# Substitutions in a nanobody modelled against the aspartate carbamoyltransferase regulatory chain

Target, the aspartate carbamoyltransferase regulatory chain of Neisseria meningitidis serogroup B: METPKLSVEAIEKGTVIDHIPAGRGLTILRQFKLLHYGNAVTVGFNLPSKTQGSKDIIKIKGVCLDDKAADRLALFAPEAVVNTIDNFKVVQKRHLNLPDEIAEVFRCPNTNCAGHGEPVKSRFYVKKHNGQTRLKCHYCEKTYSRDSVAEA

Starting nanobody (VHH): DVQLVESGGGLVQAGGSLRVSCAASGRTSSIDVMGWFRQAPGKEREFVAAITVLWYLTYYADSVKGRFTISRDSAKNTVYLQMNSLKPEDTAVYYCAALLKGPPAPKNVPSSYNYWGQGTQVTVSS

Folding the sequences together gives this model.
């Protein structure tokens, strides 16, 4: 029996991040350093999606996303679905949830804030407002849009 | 400079569990990946598990996947290896290693890592 044609190459074991909003796949590759550690990565951009019109997809051989990794991914693509693959089959499907707070990932943009520089580690409270993710700094208590905060 | 100190090794019966830890000190902000390797007598040092410091992505050798869990406590700059369902073939000295930020490097190759701990003995009896 002939196997159905796939738009992106199947993997034997690893992680597939599916339903990434089109255009965000490259950001995830860079932020997570997915090309940095010697694992094979397959990326599809602007693929058809019934629910989103178009999507990006990332397939990573040999990587696992635990709850903390999934939380960080939700900050970039909360709509994404994380599939764990074993023996070319999805063995677990995880929908992402925004965490209540996040540490170390971002730098507070307020240069007068203790959370901008060392020696303290950054800490932000995560909120949704009108469908957008907002980050409130623990130290200076100012709130920023997700896109206005650079990584540490 | 980075210093790594392992602890938590010991003797455990087959099927049992043990958690080893690795405390990092010094220039810990320069660390990109923390890894666990092990070496049994007469064998080469082999990859066990790794975690990326900022993004918590985890990687496991096939021989330990599903039994071992690597995790990190950022407040303590400490990485843990929880070892469940231990087998006699898991007996080895377990080494913690740190890979610094820099050019791309494979996480499962010992020469990629810049700093190493002293090791902690794990012995699994049948």
């Amino acid at each position: 029996m002939e196997t159905p044609k796939l738009s992106v190459e199947a993997i034997e074991k690893g992680t597939v991040i599916d339903h990434i909003p089109a255009g965000r796949g490259l950001t995830i590759l860079r932020q997570f350093k997915l090309l940095h550690y010697g694992n094979a990565v397959t990326v599809g951009f602007n693929l058809p999606s019934k629910t989103q019109g178009s999507k990006d997809i990332i397939k990573i051989k040999g990587v696992c996303l635990d709850d903390k990794a999934a939380d960080r991914l939700a900050l970039f693509a909360p709509e994404a679905v994380v599939n764990t693959i074993d023996n070319f089959k999805v063995v677990q499907k995880r929908h992402l949830n925004l965490p209540d707070e996040i540490a170390e990932v971002f730098r507070c943009p307020n240069t007068n804030c203790a959370g901008h520089g060392e020696p303290v580690k950054s800490r932000f409270y995560v909120k949704k407002h009108n469908g957008q993710t907002r980050l409130k700094c623990h130290y200076c208590e100012k709130t920023y849009s997700r896109d206005s905060v650079a990584e540490a | 400079d980075v210093q790594l100190v392992e602890s938590g090794g010991g003797l455990v019966q087959a099927g049992g569990s043990l958690r080893v830890s690795c405390a990092a000190s010094g220039r810990t902000s320069s660390i990109d990946v923390m890894g666990w390797f092990r070496q049994a007598p007469g064998k080469e040092r082999e990859f066990v598990a790794a975690i990326t410091v900022l993004w918590y992505l985890t990687y496991y050798a096939d021989s330990v996947k599903g039994r071992f869990t690597i995790s990190r406590d950022s407040a303590k700059n400490t990485v843990y290896l929880q070892m469940n369902s231990l087998k006699p073939e898991d007996t080895a000295v377990y080494y913690c290693a740190a890979l610094l930020k820099g050019p791309p490097a494979p996480k499962n190759v010992p020469s990629s890592y810049n700093y190493w701990g002293q090791g902690t003995q794990v012995t699994v009896s049948s």

The site included target helix residues Q31, F32, A69, R72 and F76, the strand V63 to L65, and loop residues K33 to N39. Binder CDR2 lay against the helices and strand, while CDR1 and CDR3 met the loop. Numbering is sequential along each chain and follows no antibody scheme.

All structures and outcomes here were computed, not measured. Each design was compared with its parent, the best design up to that point.

## 1. L54->I and A105->P

The predicted verdict on L54->I with A105->P was reduced binding. I54 kept leucine's contacts with target R72, E104 and V105. P105, which has no amide hydrogen, lost the backbone hydrogen bond to target H36, and the bond between the backbones of binder K107 and target Y37 also disappeared. Proline was the likelier cause, though it was not tested alone.

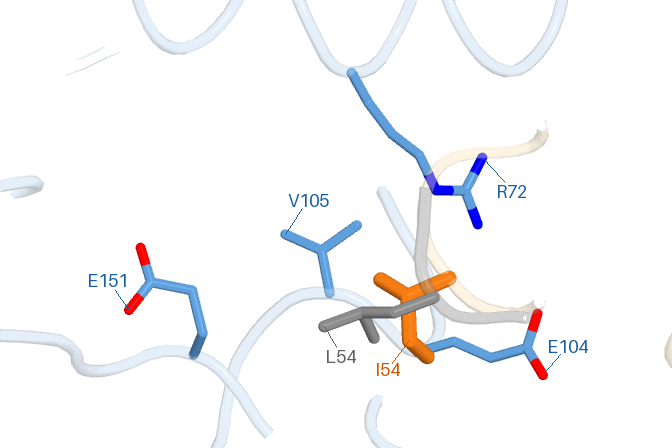
L54->I near target R72, E104, V105 and E151, with the old side chain gray, the new one orange and target residues blue. Each close-up shows one of several predicted models, with close polar atoms joined by dashes; the text counts only contacts that most of the models share.

## 2. L57->Y and Y59->F

Following L57->Y and Y59->F, predicted binding was reduced. Y57 added contacts with target L34 and Y37 and a hydrogen bond to the target F32 backbone, while F59 also reached target Y37. However, binder Y60 left target C64 and binder A105 lost its bond to target H36, losses that may have outweighed the gains.

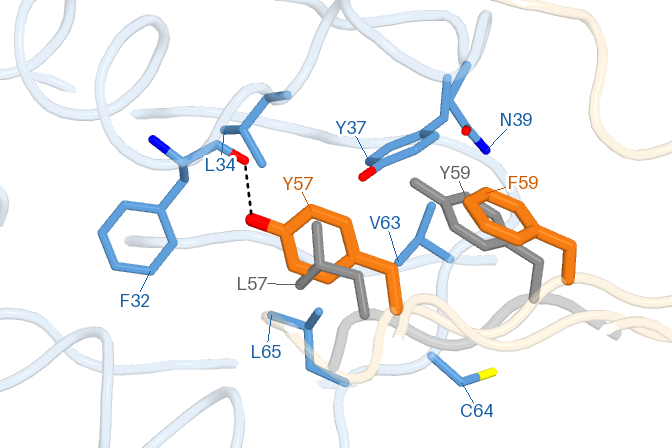
L57->Y and Y59->F among target F32, L34, Y37, N39 and V63.

## 3. V33->Y and G102->H

V33->Y and G102->H, when placed in the parent, shifted modelled binding very unfavorably. V33 had rested against target Y37, and the G102 backbone had bonded to target H36. The design could not be placed reliably on the target; either larger side chain may have crowded this loop.

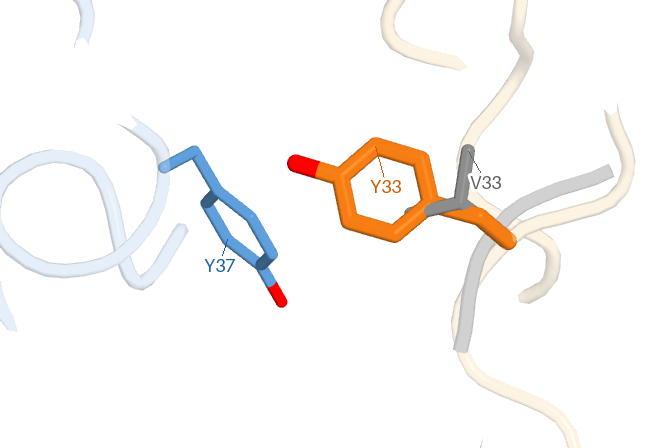
V33->Y beside target Y37.

## 4. L54->R and L57->D

In short, L54->R with L57->D was expected to bind far worse. L54 had touched target E104 and V105, and L57 the hydrophobic target residues F32, V63 and L65. No dependable complex emerged. Burying aspartate in that nonpolar patch was plausibly costly, although the arginine may have contributed.

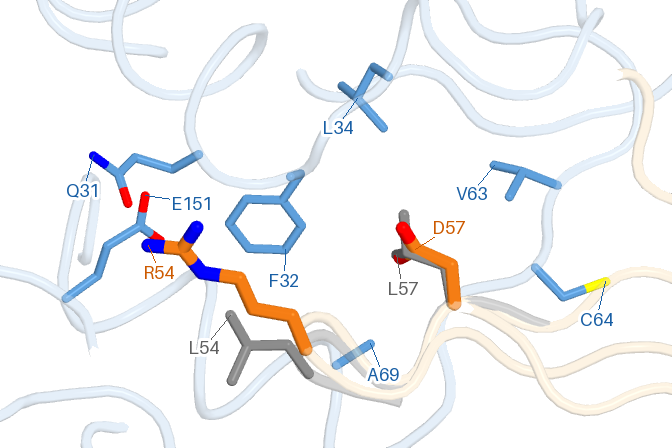
L57->D and L54->R laid onto the parent's pose, near target F32, L34, V63 and E151.

## 5. L57->F

For L57->F, the computed verdict was improved binding. Phenylalanine retained the contacts with target F32, V63 and L65 and extended to L34 and A69. The larger ring probably filled the patch more completely, with no hydroxyl to accommodate as tyrosine had. This design became the parent.

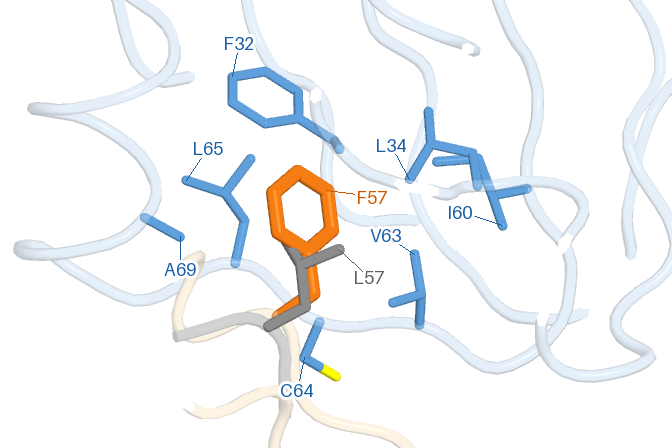
L57->F among target F32, L34, V63, L65 and A69.

## 6. F57->A

After F57->A, predicted binding fell sharply. The ring that had spanned the hydrophobic patch around target F32 and L65 was gone, and the binder's placement became uncertain. A methyl group was presumably too small to anchor CDR2 there, and F57 was retained.

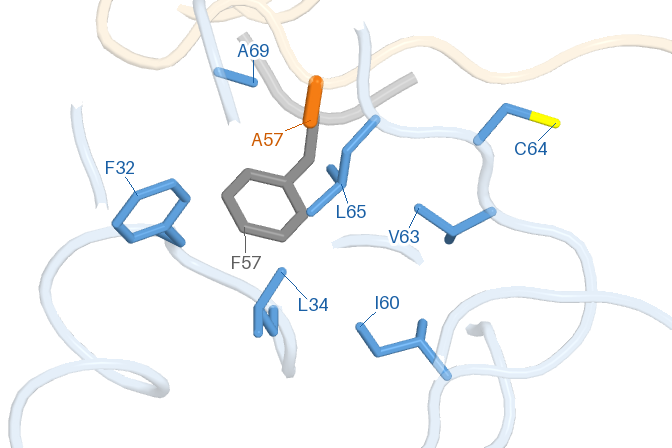
F57->A among target F32, L34, V63, L65 and A69.

## 7. T52->I and T58->S

Introducing T52->I and T58->S shifted modelled binding favorably. I52 still lay against target Y37, and S58 preserved threonine's hydrogen bonds to the target C64 backbone. Binder D32 lost its salt bridge to target K33. Isoleucine may suit the aromatic ring better, but the contacts did not explain the gain. Both substitutions were carried forward.

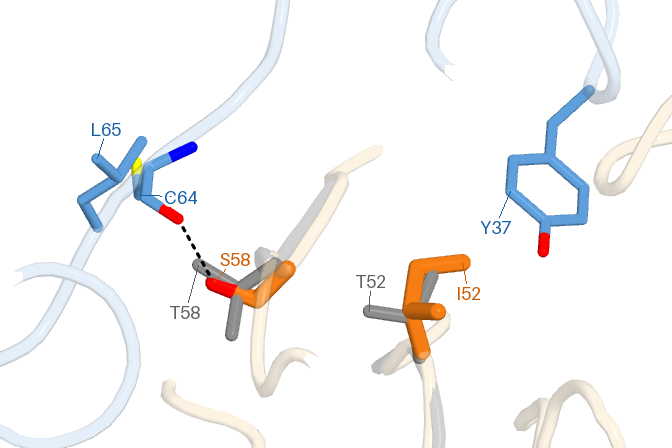
T58->S and T52->I with target Y37, C64 and L65.

## 8. A105->V

Put briefly, A105->V was predicted to bind worse. Valine only grazed target H36, where alanine had made a backbone hydrogen bond. Binder D32 regained its salt bridge but no longer rested against target Y37. A branched side chain may have disfavored the CDR3 shape needed for backbone pairing.

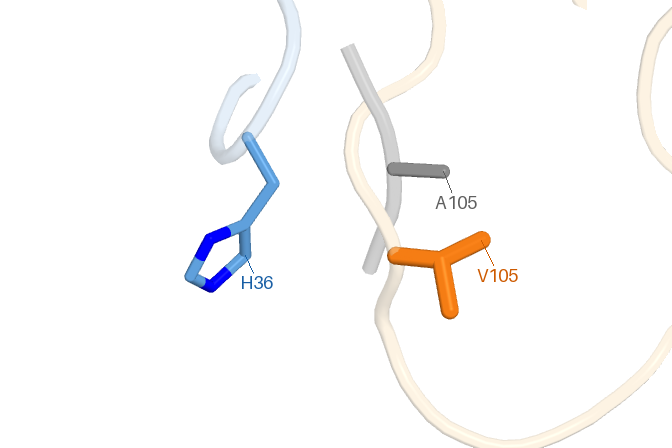
A105->V beside target H36.

## 9. S58->Y and P104->L

The verdict on S58->Y with P104->L was greatly reduced predicted binding. Y58 kept the backbone pairing with target C64 and reached target L65 and D66, its side-chain hydrogen bond moving from C64 to D66. L104, like proline, touched target H36. Distant contacts vanished, including the bond from binder N77 to target K121, suggesting a shift that either substitution could have caused.

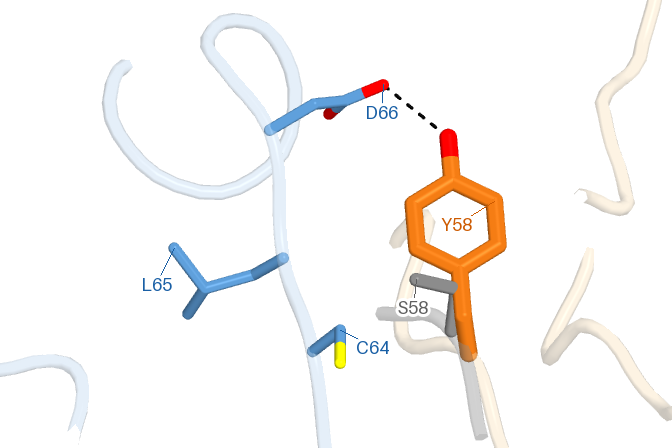
S58->Y alongside target C64, L65 and D66.

## 10. S58->Q and K107->H

Following S58->Q and K107->H, computed binding was enhanced. Q58 stayed paired with the target C64 backbone, lay against that residue and bonded to target D66. H107 gave up lysine's packing but kept its hydrogen bonds to target Y37 and N39, adding another to the Y37 backbone. Either new polar contact may have helped, and both substitutions entered the parent.

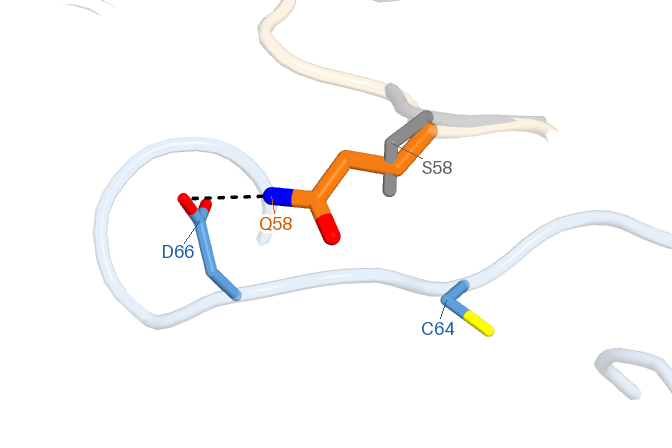
S58->Q alongside target C64 and D66.

## 11. S29->R and P104->L

Placed in the parent, S29->R and P104->L shifted predicted binding unfavorably. R29 replaced serine's hydrogen bond to target E118 with a salt bridge, but approached the likewise positive target R107. L104 still touched target H36. Charge repulsion or the loss of proline's rigidity could have been responsible; the latter would also fit design 9.

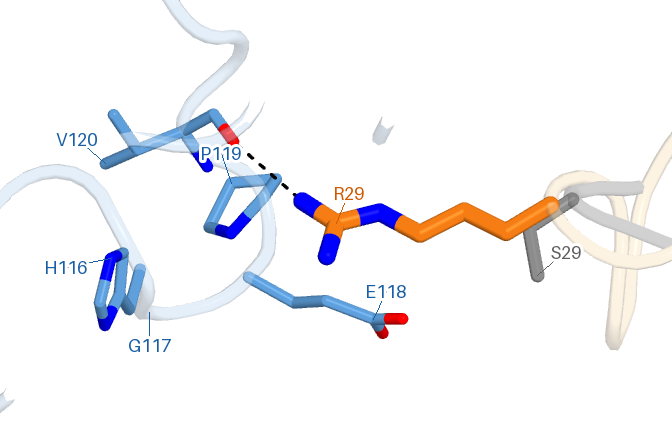
S29->R near target H116 to V120, including E118.

## 12. V33->I and W55->L

The expectation for V33->I with W55->L was much worse binding. I33 maintained contact with target Y37. W55 had touched target Q31, F32, R72, F76 and V105 and bonded to the Q31 backbone, whereas L55 reached only F32. Losing the broad indole and its hydrogen-bond donor was the more probable cause.

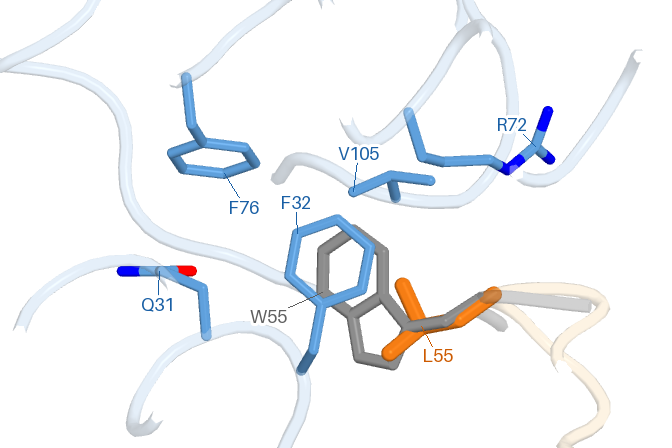
W55->L among target Q31, F32, R72, F76 and V105.

## 13. D32->G and A105->P

The modelled verdict on D32->G with A105->P was severely reduced binding. Glycine gave up the salt bridge to target K33 and both hydrogen bonding and packing with target Y37. P105 again lacked the bond to target H36, and binder V33 parted from target Y37. Together, the substitutions appeared to loosen both CDR1 and CDR3 from the target loop.

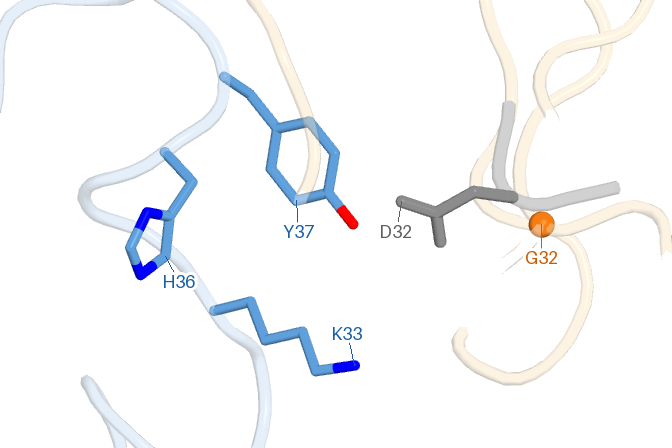
D32->G near target K33, H36 and Y37.

## 14. H107->T

After H107->T, predicted binding was essentially unaltered. Threonine lost histidine's side-chain hydrogen bonds to target Y37 and N39, but packed against Y37 and preserved the backbone pairing with it. That pairing may have mattered more than the side chain. The parent kept H107.

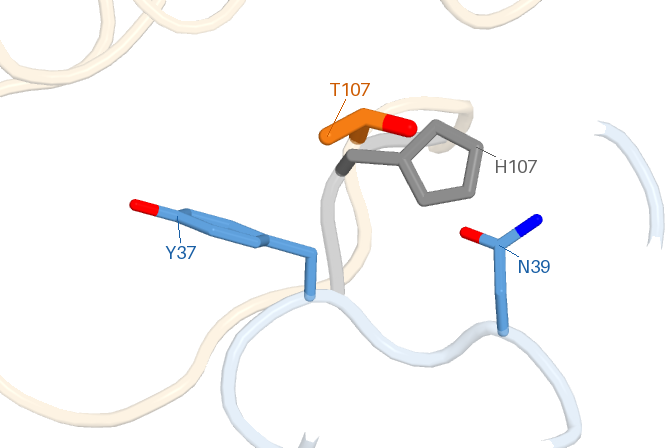
H107->T beside target Y37 and N39.

## 15. I52->V and Q58->L

Introducing I52->V and Q58->L left computed binding about where it was. V52 still touched target Y37. L58 held the backbone bond to target C64 and exchanged the hydrogen bond to target D66 for packing, while binder Y56 gained a backbone bond to D66. These changes may have offset one another, and neither substitution was kept.

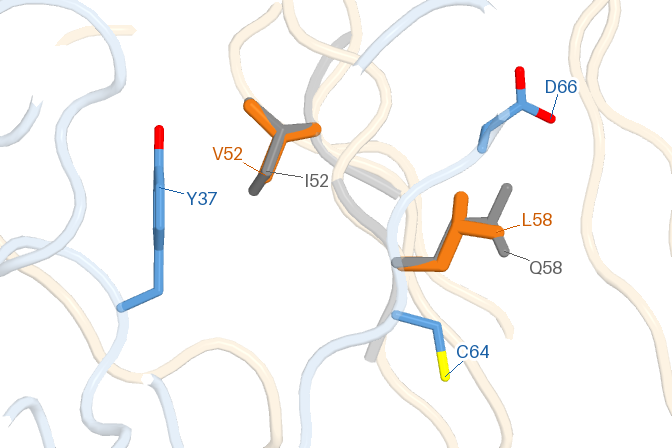
Q58->L and I52->V with target Y37, C64 and D66.

## 16. S29->Y

In brief, S29->Y brought no clear change in predicted binding. Tyrosine lost serine's hydrogen bond to target E118 and found no lasting contact of its own, suggesting that this bond contributed little. The parent kept S29.

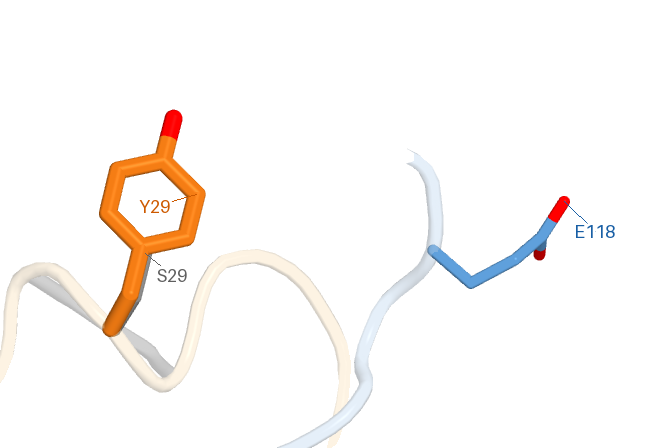
S29->Y near target E118.

## The final design and what the target favored

The best design was design 10, which carried T52->I, L57->F, T58->Q and K107->H and was predicted to bind far better than the starting nanobody.

Final sequence: DVQLVESGGGLVQAGGSLRVSCAASGRTSSIDVMGWFRQAPGKEREFVAAIIVLWYFQYYADSVKGRFTISRDSAKNTVYLQMNSLKPEDTAVYYCAALLKGPPAPHNVPSSYNYWGQGTQVTVSS

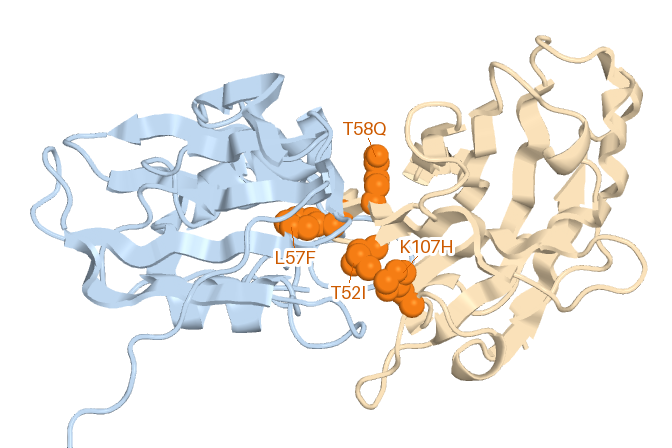
The final complex, with the target pale blue, the binder pale orange and side chains that differ from the start as orange spheres.

The predictions favored aromatic anchors in CDR2. The clearest was binder F57, whose ring covered the hydrophobic patch of target F32, L34, V63, L65 and A69. Binder W55, spanning target Q31, F32, R72 and F76, also appeared important, although it was never replaced alone.

They also favored backbone pairing of binder positions 58, 105 and 107 with target C64, H36 and Y37, respectively. Position 105 did best with small alanine, whereas 58 accepted glutamine or leucine and 107 accepted histidine or threonine. Around target Y37, the preferred designs had valine at binder position 33, isoleucine or valine at 52, and an aspartate at 32 within reach of target K33.

The predictions disfavored alanine at binder position 57 and valine at 105. On the weaker evidence of paired substitutions, they also argued against aspartate or tyrosine at 57, tyrosine at 33 or 58, proline at 105, and replacing binder D32, G102 or P104. Extra local contacts were generally not favored when existing ones were lost elsewhere.